Designing a minibinder against holo-[acyl-carrier-protein] synthase

How does a small protein hold a surface that is oily in one place and charged in the next? This site on holo-[acyl-carrier-protein] synthase from Mollicutes sets nonpolar strand residues beside a loop bearing both acidic and basic groups, so a binder must displace water without leaving charges unpartnered. All structures and outcomes here are computed, not measured.

The target: MSNVGIDIIEIKRIKLSDKFINKILHEDEIQIIKTFNSTKRKKEFLAGRWAAKESIQKIFDEKISMSKINIGYKNEKPTIFNVELRNVSLSISHEKRYCVAVAIVSNQSGG

The starting binder, 74 residues with two helices at the interface: NSIRFYAYKIPSFYFYQPPKSIEELKEDIESLERLLKKVEKIENPEMREAMRIVLEEFLEETKKELEKAEKKEQ

Predicted complex (target, then binder):
Amino acid sequence: MSNVGIDIIEIKRIKLSDKFINKILHEDEIQIIKTFNSTKRKKEFLAGRWAAKESIQKIFDEKISMSKINIGYKNEKPTIFNVELRNVSLSISHEKRYCVAVAIVSNQSGG
Amino acid sequence: NSIRFYAYKIPSFYFYQPPKSIEELKEDIESLERLLKKVEKIENPEMREAMRIVLEEFLEETKKELEKAEKKEQ
Repeated sequence: MSNVGIDIIEIKRIKLSDKFINKILHEDEIQIIKTFNSTKRKKEFLAGRWAAKESIQKIFDEKISMSKINIGYKNEKPTIFNVELRNVSLSISHEKRYCVAVAIVSNQSGG
Repeated sequence: NSIRFYAYKIPSFYFYQPPKSIEELKEDIESLERLLKKVEKIENPEMREAMRIVLEEFLEETKKELEKAEKKEQ
């Protein structure tokens, strides 16, 4: 188990196929991406969620299904809603071509 | 506290892709530099530092790739 996971995704690599979306996104996240009215914004969202979930998986030795990880919003910040991941804090940043995410285990890094 | 274990893994974008053009590499560098400026605004200092380290490594590797591409044109 690692204390930190980090990933960077090139946004242009994102394809908005239903098969890929269902593999990466939780049911609640699919409802969020449906609210966006541009392909550019949907790709940005999907890239961010993919980077975030890759970062989370780098913390744990056993892989977690990405579609089972539910990242929503609390106080306008991306937040992991899974109770089994409540000790994991997340940040997602993006720019025109790249998205980066970091996941940190909060209860062991507070020194 | 005891020893912390950090695992920084190579970004998942490291997979087979065609070589990028000099113009694409320059655009990547500009985008990564802007992203670095954005991550400096992250309030959590541990998250900010972790993102900075990874982005700076990725930016450095992209600049080396640009240098190699420019030398081949000579």

Each variant is compared with the parent sequence, the best design so far. All substitutions are in the binder.

Would Pro11→Arg likely compromise the hold on the target? Prediction: unlikely; the hold probably stays the same. This loop proline lies against target Ile8, whereas arginine finds no lasting partner. Binder Tyr6 gains a hydrogen bond to the backbone of target Lys58, perhaps compensating. The parent sequence stays.

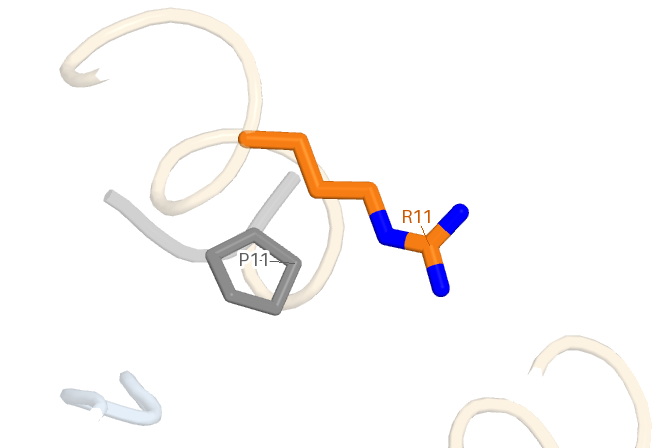
Pro11→Arg, with the old binder overlaid on the new pose, the old side chain gray and the new orange; target residues, blue in close-ups, are too distant to appear. In every panel, a dashed line is a polar contact in that particular model; the text follows the consensus of the predictions, so the two can differ.

What consequence does Arg4→Glu + Ser31→Glu + Arg34→Ile have? Prediction: binding becomes weaker. Loop residue Arg4 has no regular partner, but in the first helix Ser31 hydrogen-bonds to target Glu95 and the Arg97 backbone, and Arg34 forms a salt bridge with Glu95. The variant has no reliable pose and is dropped. Removing positive charge and adding negative charge near a glutamate may be responsible.

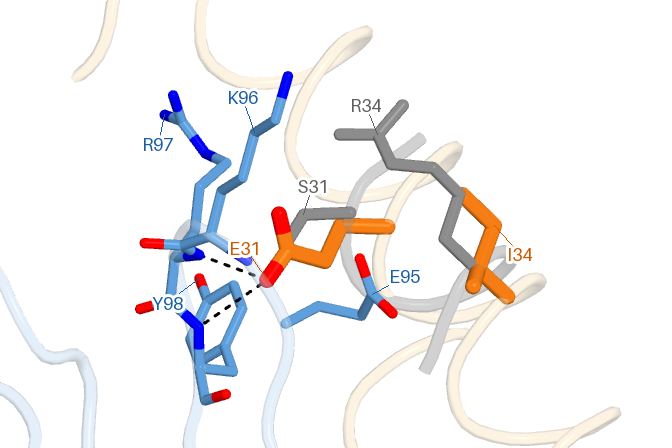
Ser31→Glu and Arg34→Ile beside target Glu95, Lys96, Arg97 and Tyr98.

Is the Phe13→Leu + Leu35→Lys + Leu55→Ile variant predicted to bind more strongly? Prediction: no, it appears to bind far more weakly, and is rejected. Its placement is uncertain. Binder Phe13 and Leu55 contribute little contact, but Leu35, in the first helix, nestles among target Ser93, His94, Glu95, Tyr98 and Val100. Burying a charge there is the likeliest cost.

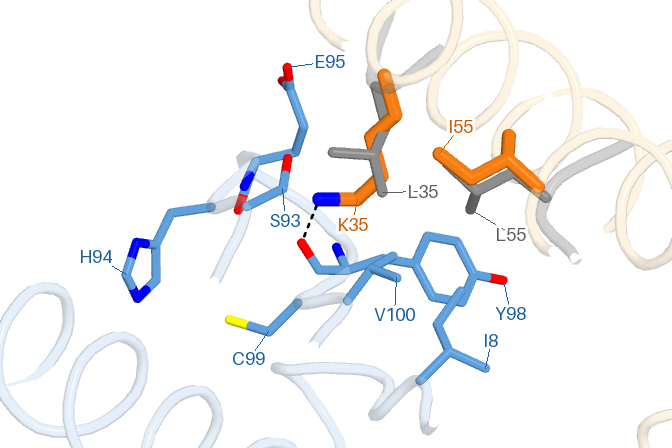
Leu35→Lys and Leu55→Ile near target Ile8, Tyr98 and Val100.

May I ask whether Ala50→Gly is bad news for binding? Prediction: no, it is good news. In the second helix, alanine grazes target Val4, Ile6 and Val102, and glycine only brushes Ile6. These contacts do not explain the gain, which comes from this substitution alone. The variant becomes the parent sequence.

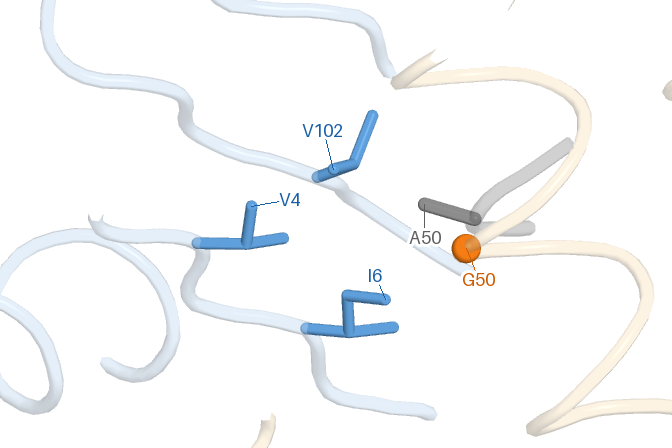
Ala50→Gly facing target Val4, Ile6 and Val102.

Should Ser12→Lys go into the affinity-maturation round? Prediction: it is optional; binding seems unaffected. Neither residue at this loop position keeps a target contact, so the added charge presumably stays in water. The parent sequence is kept.

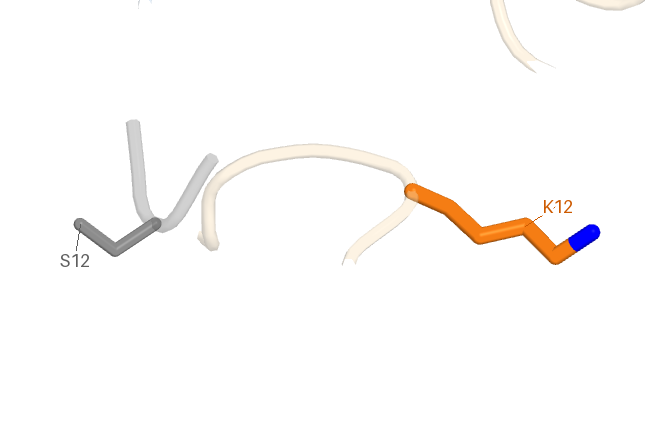
Ser12→Lys, with the old binder overlaid on the new pose and no target residue within range.

Would Tyr8→Asp + Leu35→Lys + Met51→Leu likely compromise the hold? Prediction: yes, severely, so it is discarded. Binder loop residue Tyr8 covers target Ile6, and Met51, in the second helix, spans target Ser91 and Val100 through Val102. No dependable pose remains. Lysine again replaces the enclosed Leu35, but any of these changes could disturb nonpolar packing.

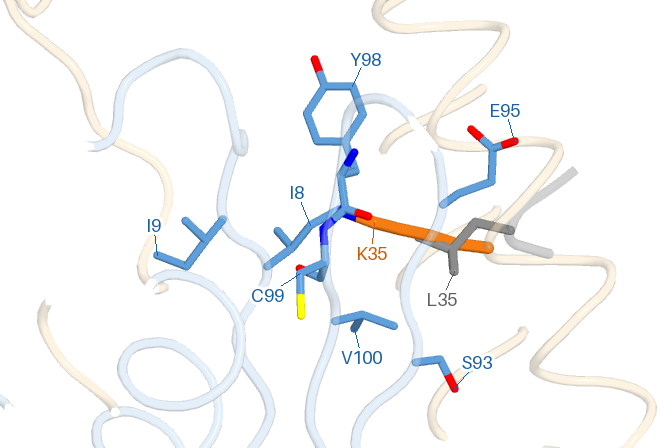
Leu35→Lys, overlaid on the earlier pose, near target Ser93, Glu95, Tyr98 and Val100.

What follows from Ser12→Ala + Asp28→Thr + Met51→Arg? Prediction: binding becomes much weaker. Binder Ser12 has no partner to lose, but Asp28, in the first helix, pairs with target Arg97 and hydrogen-bonds to Tyr98. Threonine cannot form that salt bridge, and arginine brings charge to the nonpolar patch under Met51. Either could explain why the variant finds no convincing pose. It is dropped.

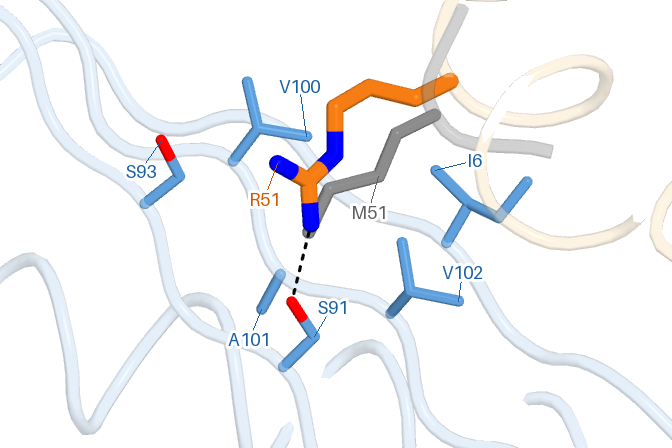
Met51→Arg facing target Ile6, Ser91, Val100, Ala101 and Val102.

Is Phe13→Lys + Leu32→Ala predicted to bind more strongly? Prediction: no, it appears to bind more weakly. In this parent sequence Phe13 rests on target Arg13, and Leu32, in the first helix, on Tyr98; neither replacement keeps its contact. Binder Ser31 rearranges around target Arg97 and Tyr98, while binder Lys9 leaves target Lys58 and binder Leu55 leaves Val100. Thinner packing plausibly explains the loss, and the variant is set aside.

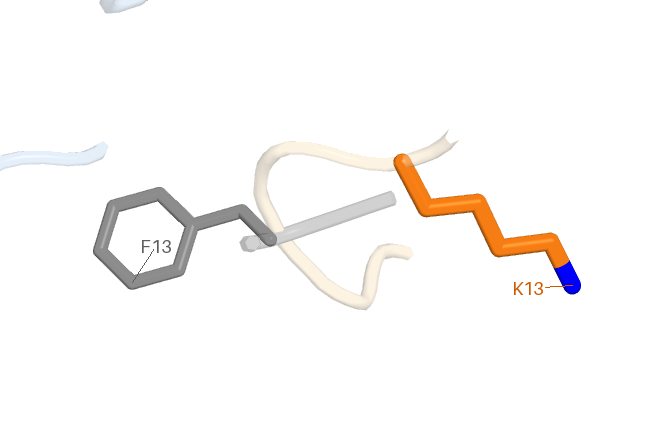
Phe13→Lys, with the old binder overlaid on the new pose and no target residue nearby.

Is Phe13→Tyr + Glu27→Asp + Asp28→Glu bad news for binding? Prediction: yes, very bad news. Tyrosine moves from target Arg13 to target Phe20 and Lys23. Both swapped acids in the first helix still pair with target Arg97, and Asp27 adds Lys96. Elsewhere, binder Tyr8 loses target Ile6, and binder Lys20 its hydrogen bond to Tyr98. The contacts hardly explain so large a drop, but keeping salt bridges is evidently not enough. The parent sequence stands.

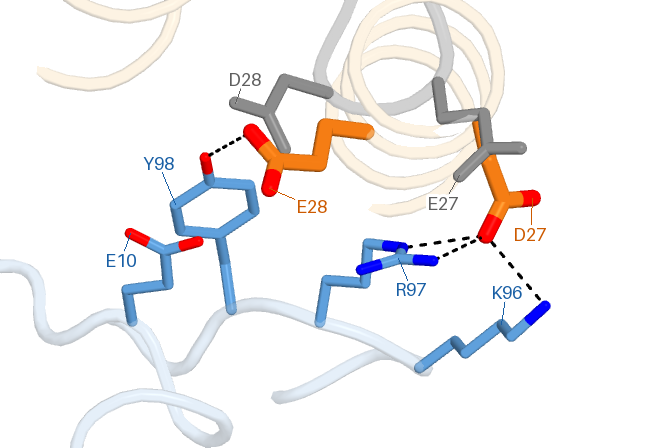
Glu27→Asp and Asp28→Glu beside target Glu10, Lys96, Arg97 and Tyr98.

Should Ser2→Asn + Phe5→Tyr + Ser31→Asp go into affinity maturation? Prediction: yes; it seems to boost binding. In the binder's opening loop, Asn2 stays free and Tyr5 picks up target Val4. Asp31 trades serine's bond to target Glu95 for hydrogen bonds along the backbone of Lys96, Arg97 and Tyr98. A short carboxylate suits backbone NH groups, perhaps outweighing repulsion from Glu95, which now pairs with binder Lys38. Binder Tyr8 and Lys9 lose their packing. No substitution earns sole credit, and all three enter the parent sequence.

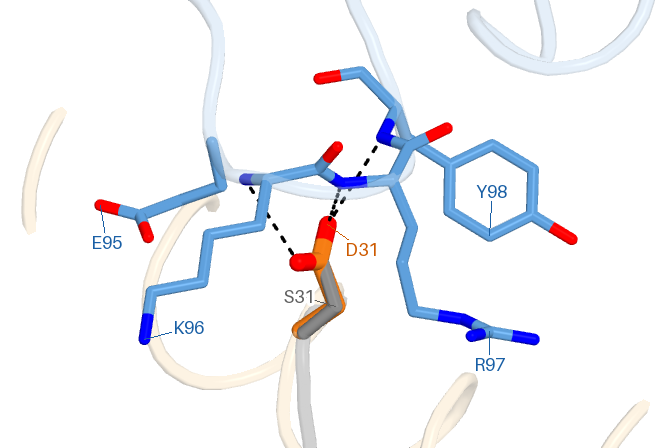
Ser31→Asp against target Glu95, Lys96, Arg97 and Tyr98.

Would Ile10→Lys likely compromise the hold? Prediction: unlikely; it probably stays the same. This loop position engages the target with neither side chain, which may be why a charge is tolerated. The substitution is not kept.

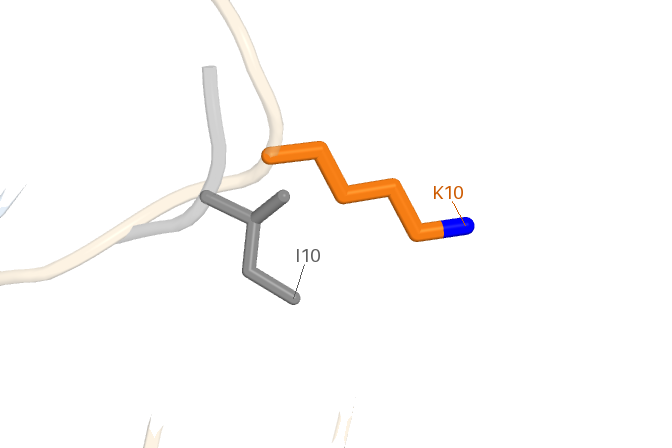
Ile10→Lys, with the old binder overlaid on the new pose and no target residue close by.

What consequence does Pro11→Leu have? Prediction: binding becomes far weaker. Proline has no persistent contact in this parent sequence, yet the variant cannot be placed reliably and is rejected. The contacts offer no explanation, and since arginine was tolerated earlier, a simple need for proline does not fit either.

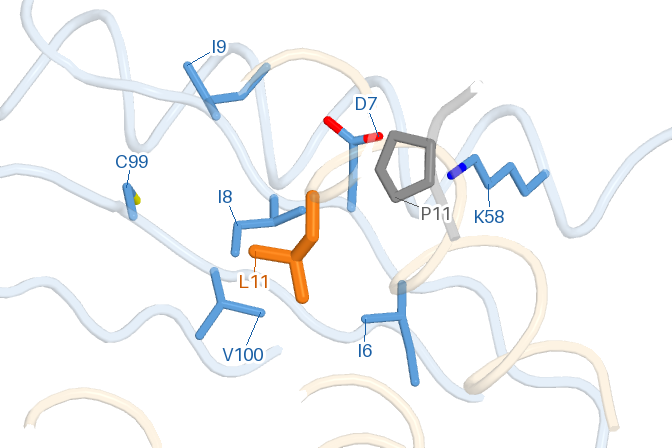
Pro11→Leu, overlaid on the earlier pose, near target Ile6, Asp7, Ile8 and Lys58.

Is Glu46→Asp predicted to bind more strongly? Prediction: no, it appears comparable. Glutamate in the second helix only skims target Ile104, and the shorter aspartate falls out of reach. That contact seems dispensable, and the parent sequence stays.

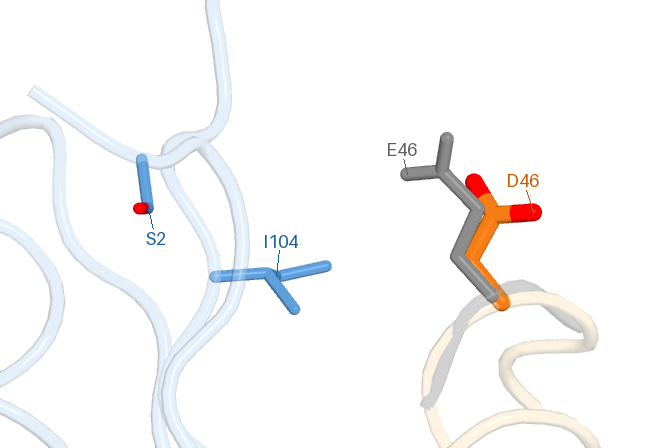
Glu46→Asp near target Ser2 and Ile104.

May I ask whether Phe13→Asn is bad news for binding? Prediction: neither good nor bad. The loop phenylalanine no longer holds a target contact, and asparagine makes none, so the ring appears unnecessary here. Nothing is carried forward.

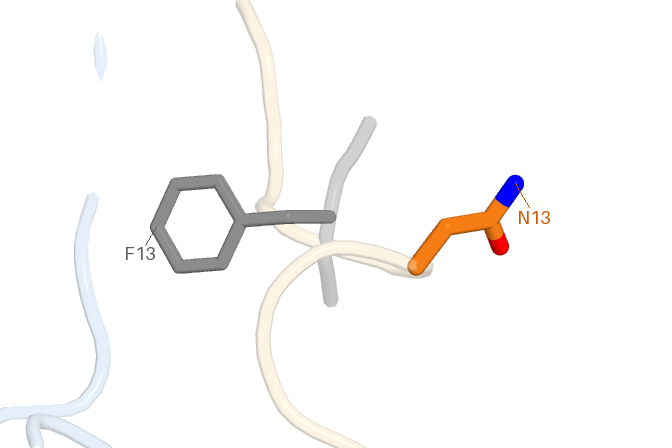
Phe13→Asn, with the old binder overlaid on the new pose and no target residue in view.

Should Glu27→Asp + Leu35→Trp go into affinity maturation? Prediction: no; it seems to undermine binding badly. Binder Glu27 pairs with target Arg97, and Leu35 fits between target Ser93, Tyr98 and their neighbors. The variant has no trustworthy pose. Tryptophan may be too bulky, although Asp27 also appeared in an earlier large loss.

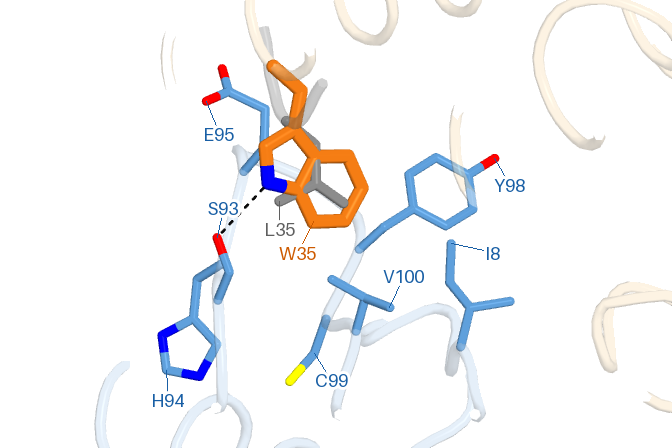
Leu35→Trp among target Ser93, His94, Glu95, Tyr98 and Val100.

Would Ser12→Lys + Ile42→Trp likely compromise the hold? Prediction: unlikely; the hold would probably tighten. Binder Lys12 hydrogen-bonds to target Tyr98, where serine had no partner. In the loop between the helices, Ile42 only grazes target Ser91 and Ser93; tryptophan covers both, along with Ile92, Val100 and Val102, and hydrogen-bonds to Ser93. Binder Met51 also reaches target Ile6. The broad ring probably supplies the gain, since Ser12→Lys alone was neutral in an earlier parent sequence, but tryptophan is never tried alone. Both are adopted.

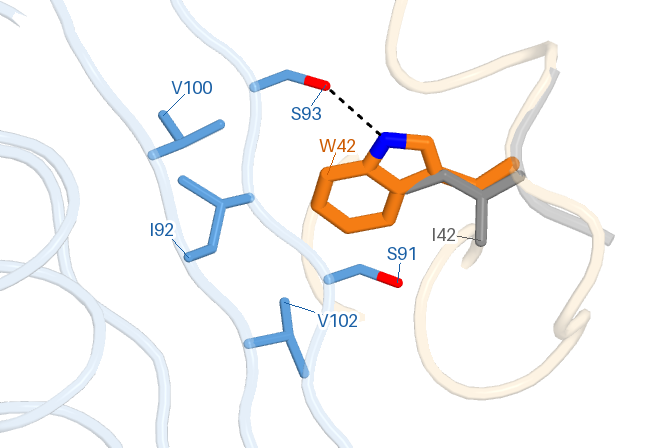
Ile42→Trp over target Ser91, Ile92, Ser93, Val100 and Val102.

What follows from Ile3→Val + Ile53→Met + Val54→Ala? Prediction: binding is essentially unchanged. The shorter loop residue Val3 loses target Val4. In the second helix, position 53 remains without a partner, and Ala54 only brushes target Ile6 and Ile8, which valine covers. The pose shifts, perhaps absorbing these losses. The parent sequence is retained.

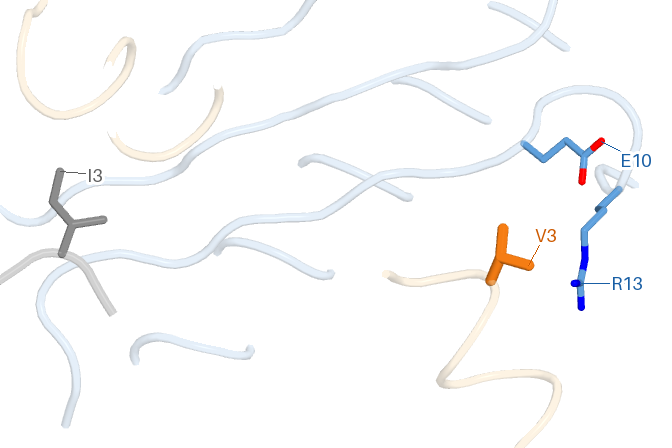
Ile3→Val, with the old binder overlaid on the new pose, near target Glu10 and Arg13.

Is Pro11→Ala + Leu35→Tyr predicted to bind more strongly? Prediction: no, it appears to bind far more weakly, and is dropped. Binder Pro11 now lies on target Ile8, with a backbone hydrogen bond to Arg13, while Leu35 keeps its niche beside target Tyr98. No credible pose emerges. A crowded ring at position 35 is plausible, but the loop change could also contribute.

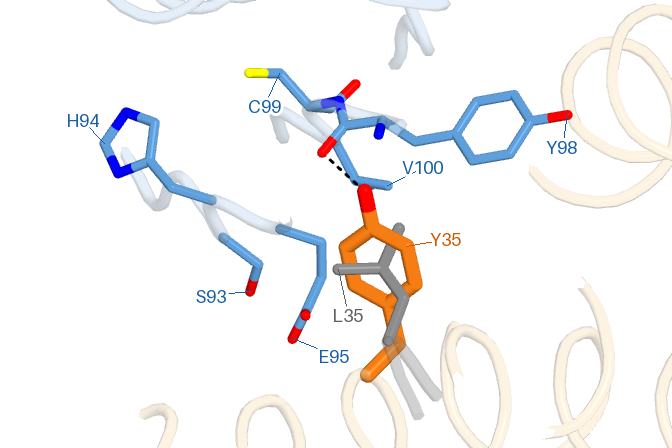
Leu35→Tyr among target Ser93, His94, Glu95, Tyr98 and Val100.

The best design carries Ser2→Asn + Phe5→Tyr + Ser12→Lys + Ser31→Asp + Ile42→Trp + Ala50→Gly. It is predicted to bind far better than the start, with a confidently modelled interface.

Its sequence: NNIRYYAYKIPKFYFYQPPKSIEELKEDIEDLERLLKKVEKWENPEMREGMRIVLEEFLEETKKELEKAEKKEQ

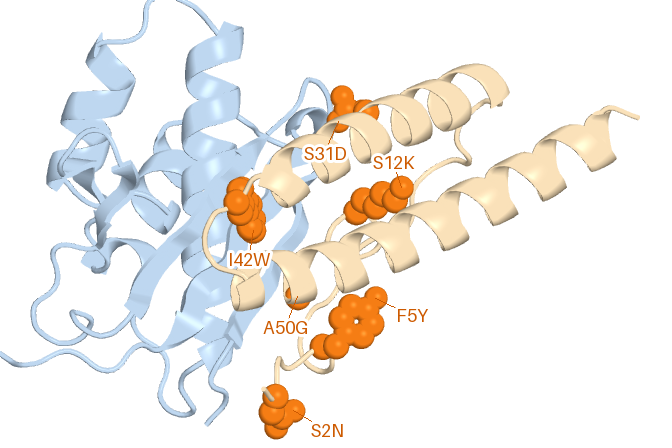
The final complex, with the target pale blue, the binder pale orange and side chains that differ from the start as orange spheres.

What, then, does this target want? The predictions favor nonpolar cover for its strands, from Ile6 and Ile8 to Val100 and Val102, supplied by binder Leu35, Met47, Met51 and Phe58. They favor a broad aromatic at binder position 42, glycine over alanine at 50, and leucine at 32 against target Tyr98. Around the target's charged loop, they favor binder Glu27 and Asp28 for Arg97, Arg34 and Lys38 for Glu95, and a short acid at 31 for the backbone.

They disfavor charged or aromatic residues at binder position 35, replacing Met51, and changing the acids at 27 and 28, though all these warnings come from combined substitutions. Leucine at 11 is disfavored on its own. Binder positions 10, 13 and 46 look more forgiving, each accepting a single substitution with little predicted effect.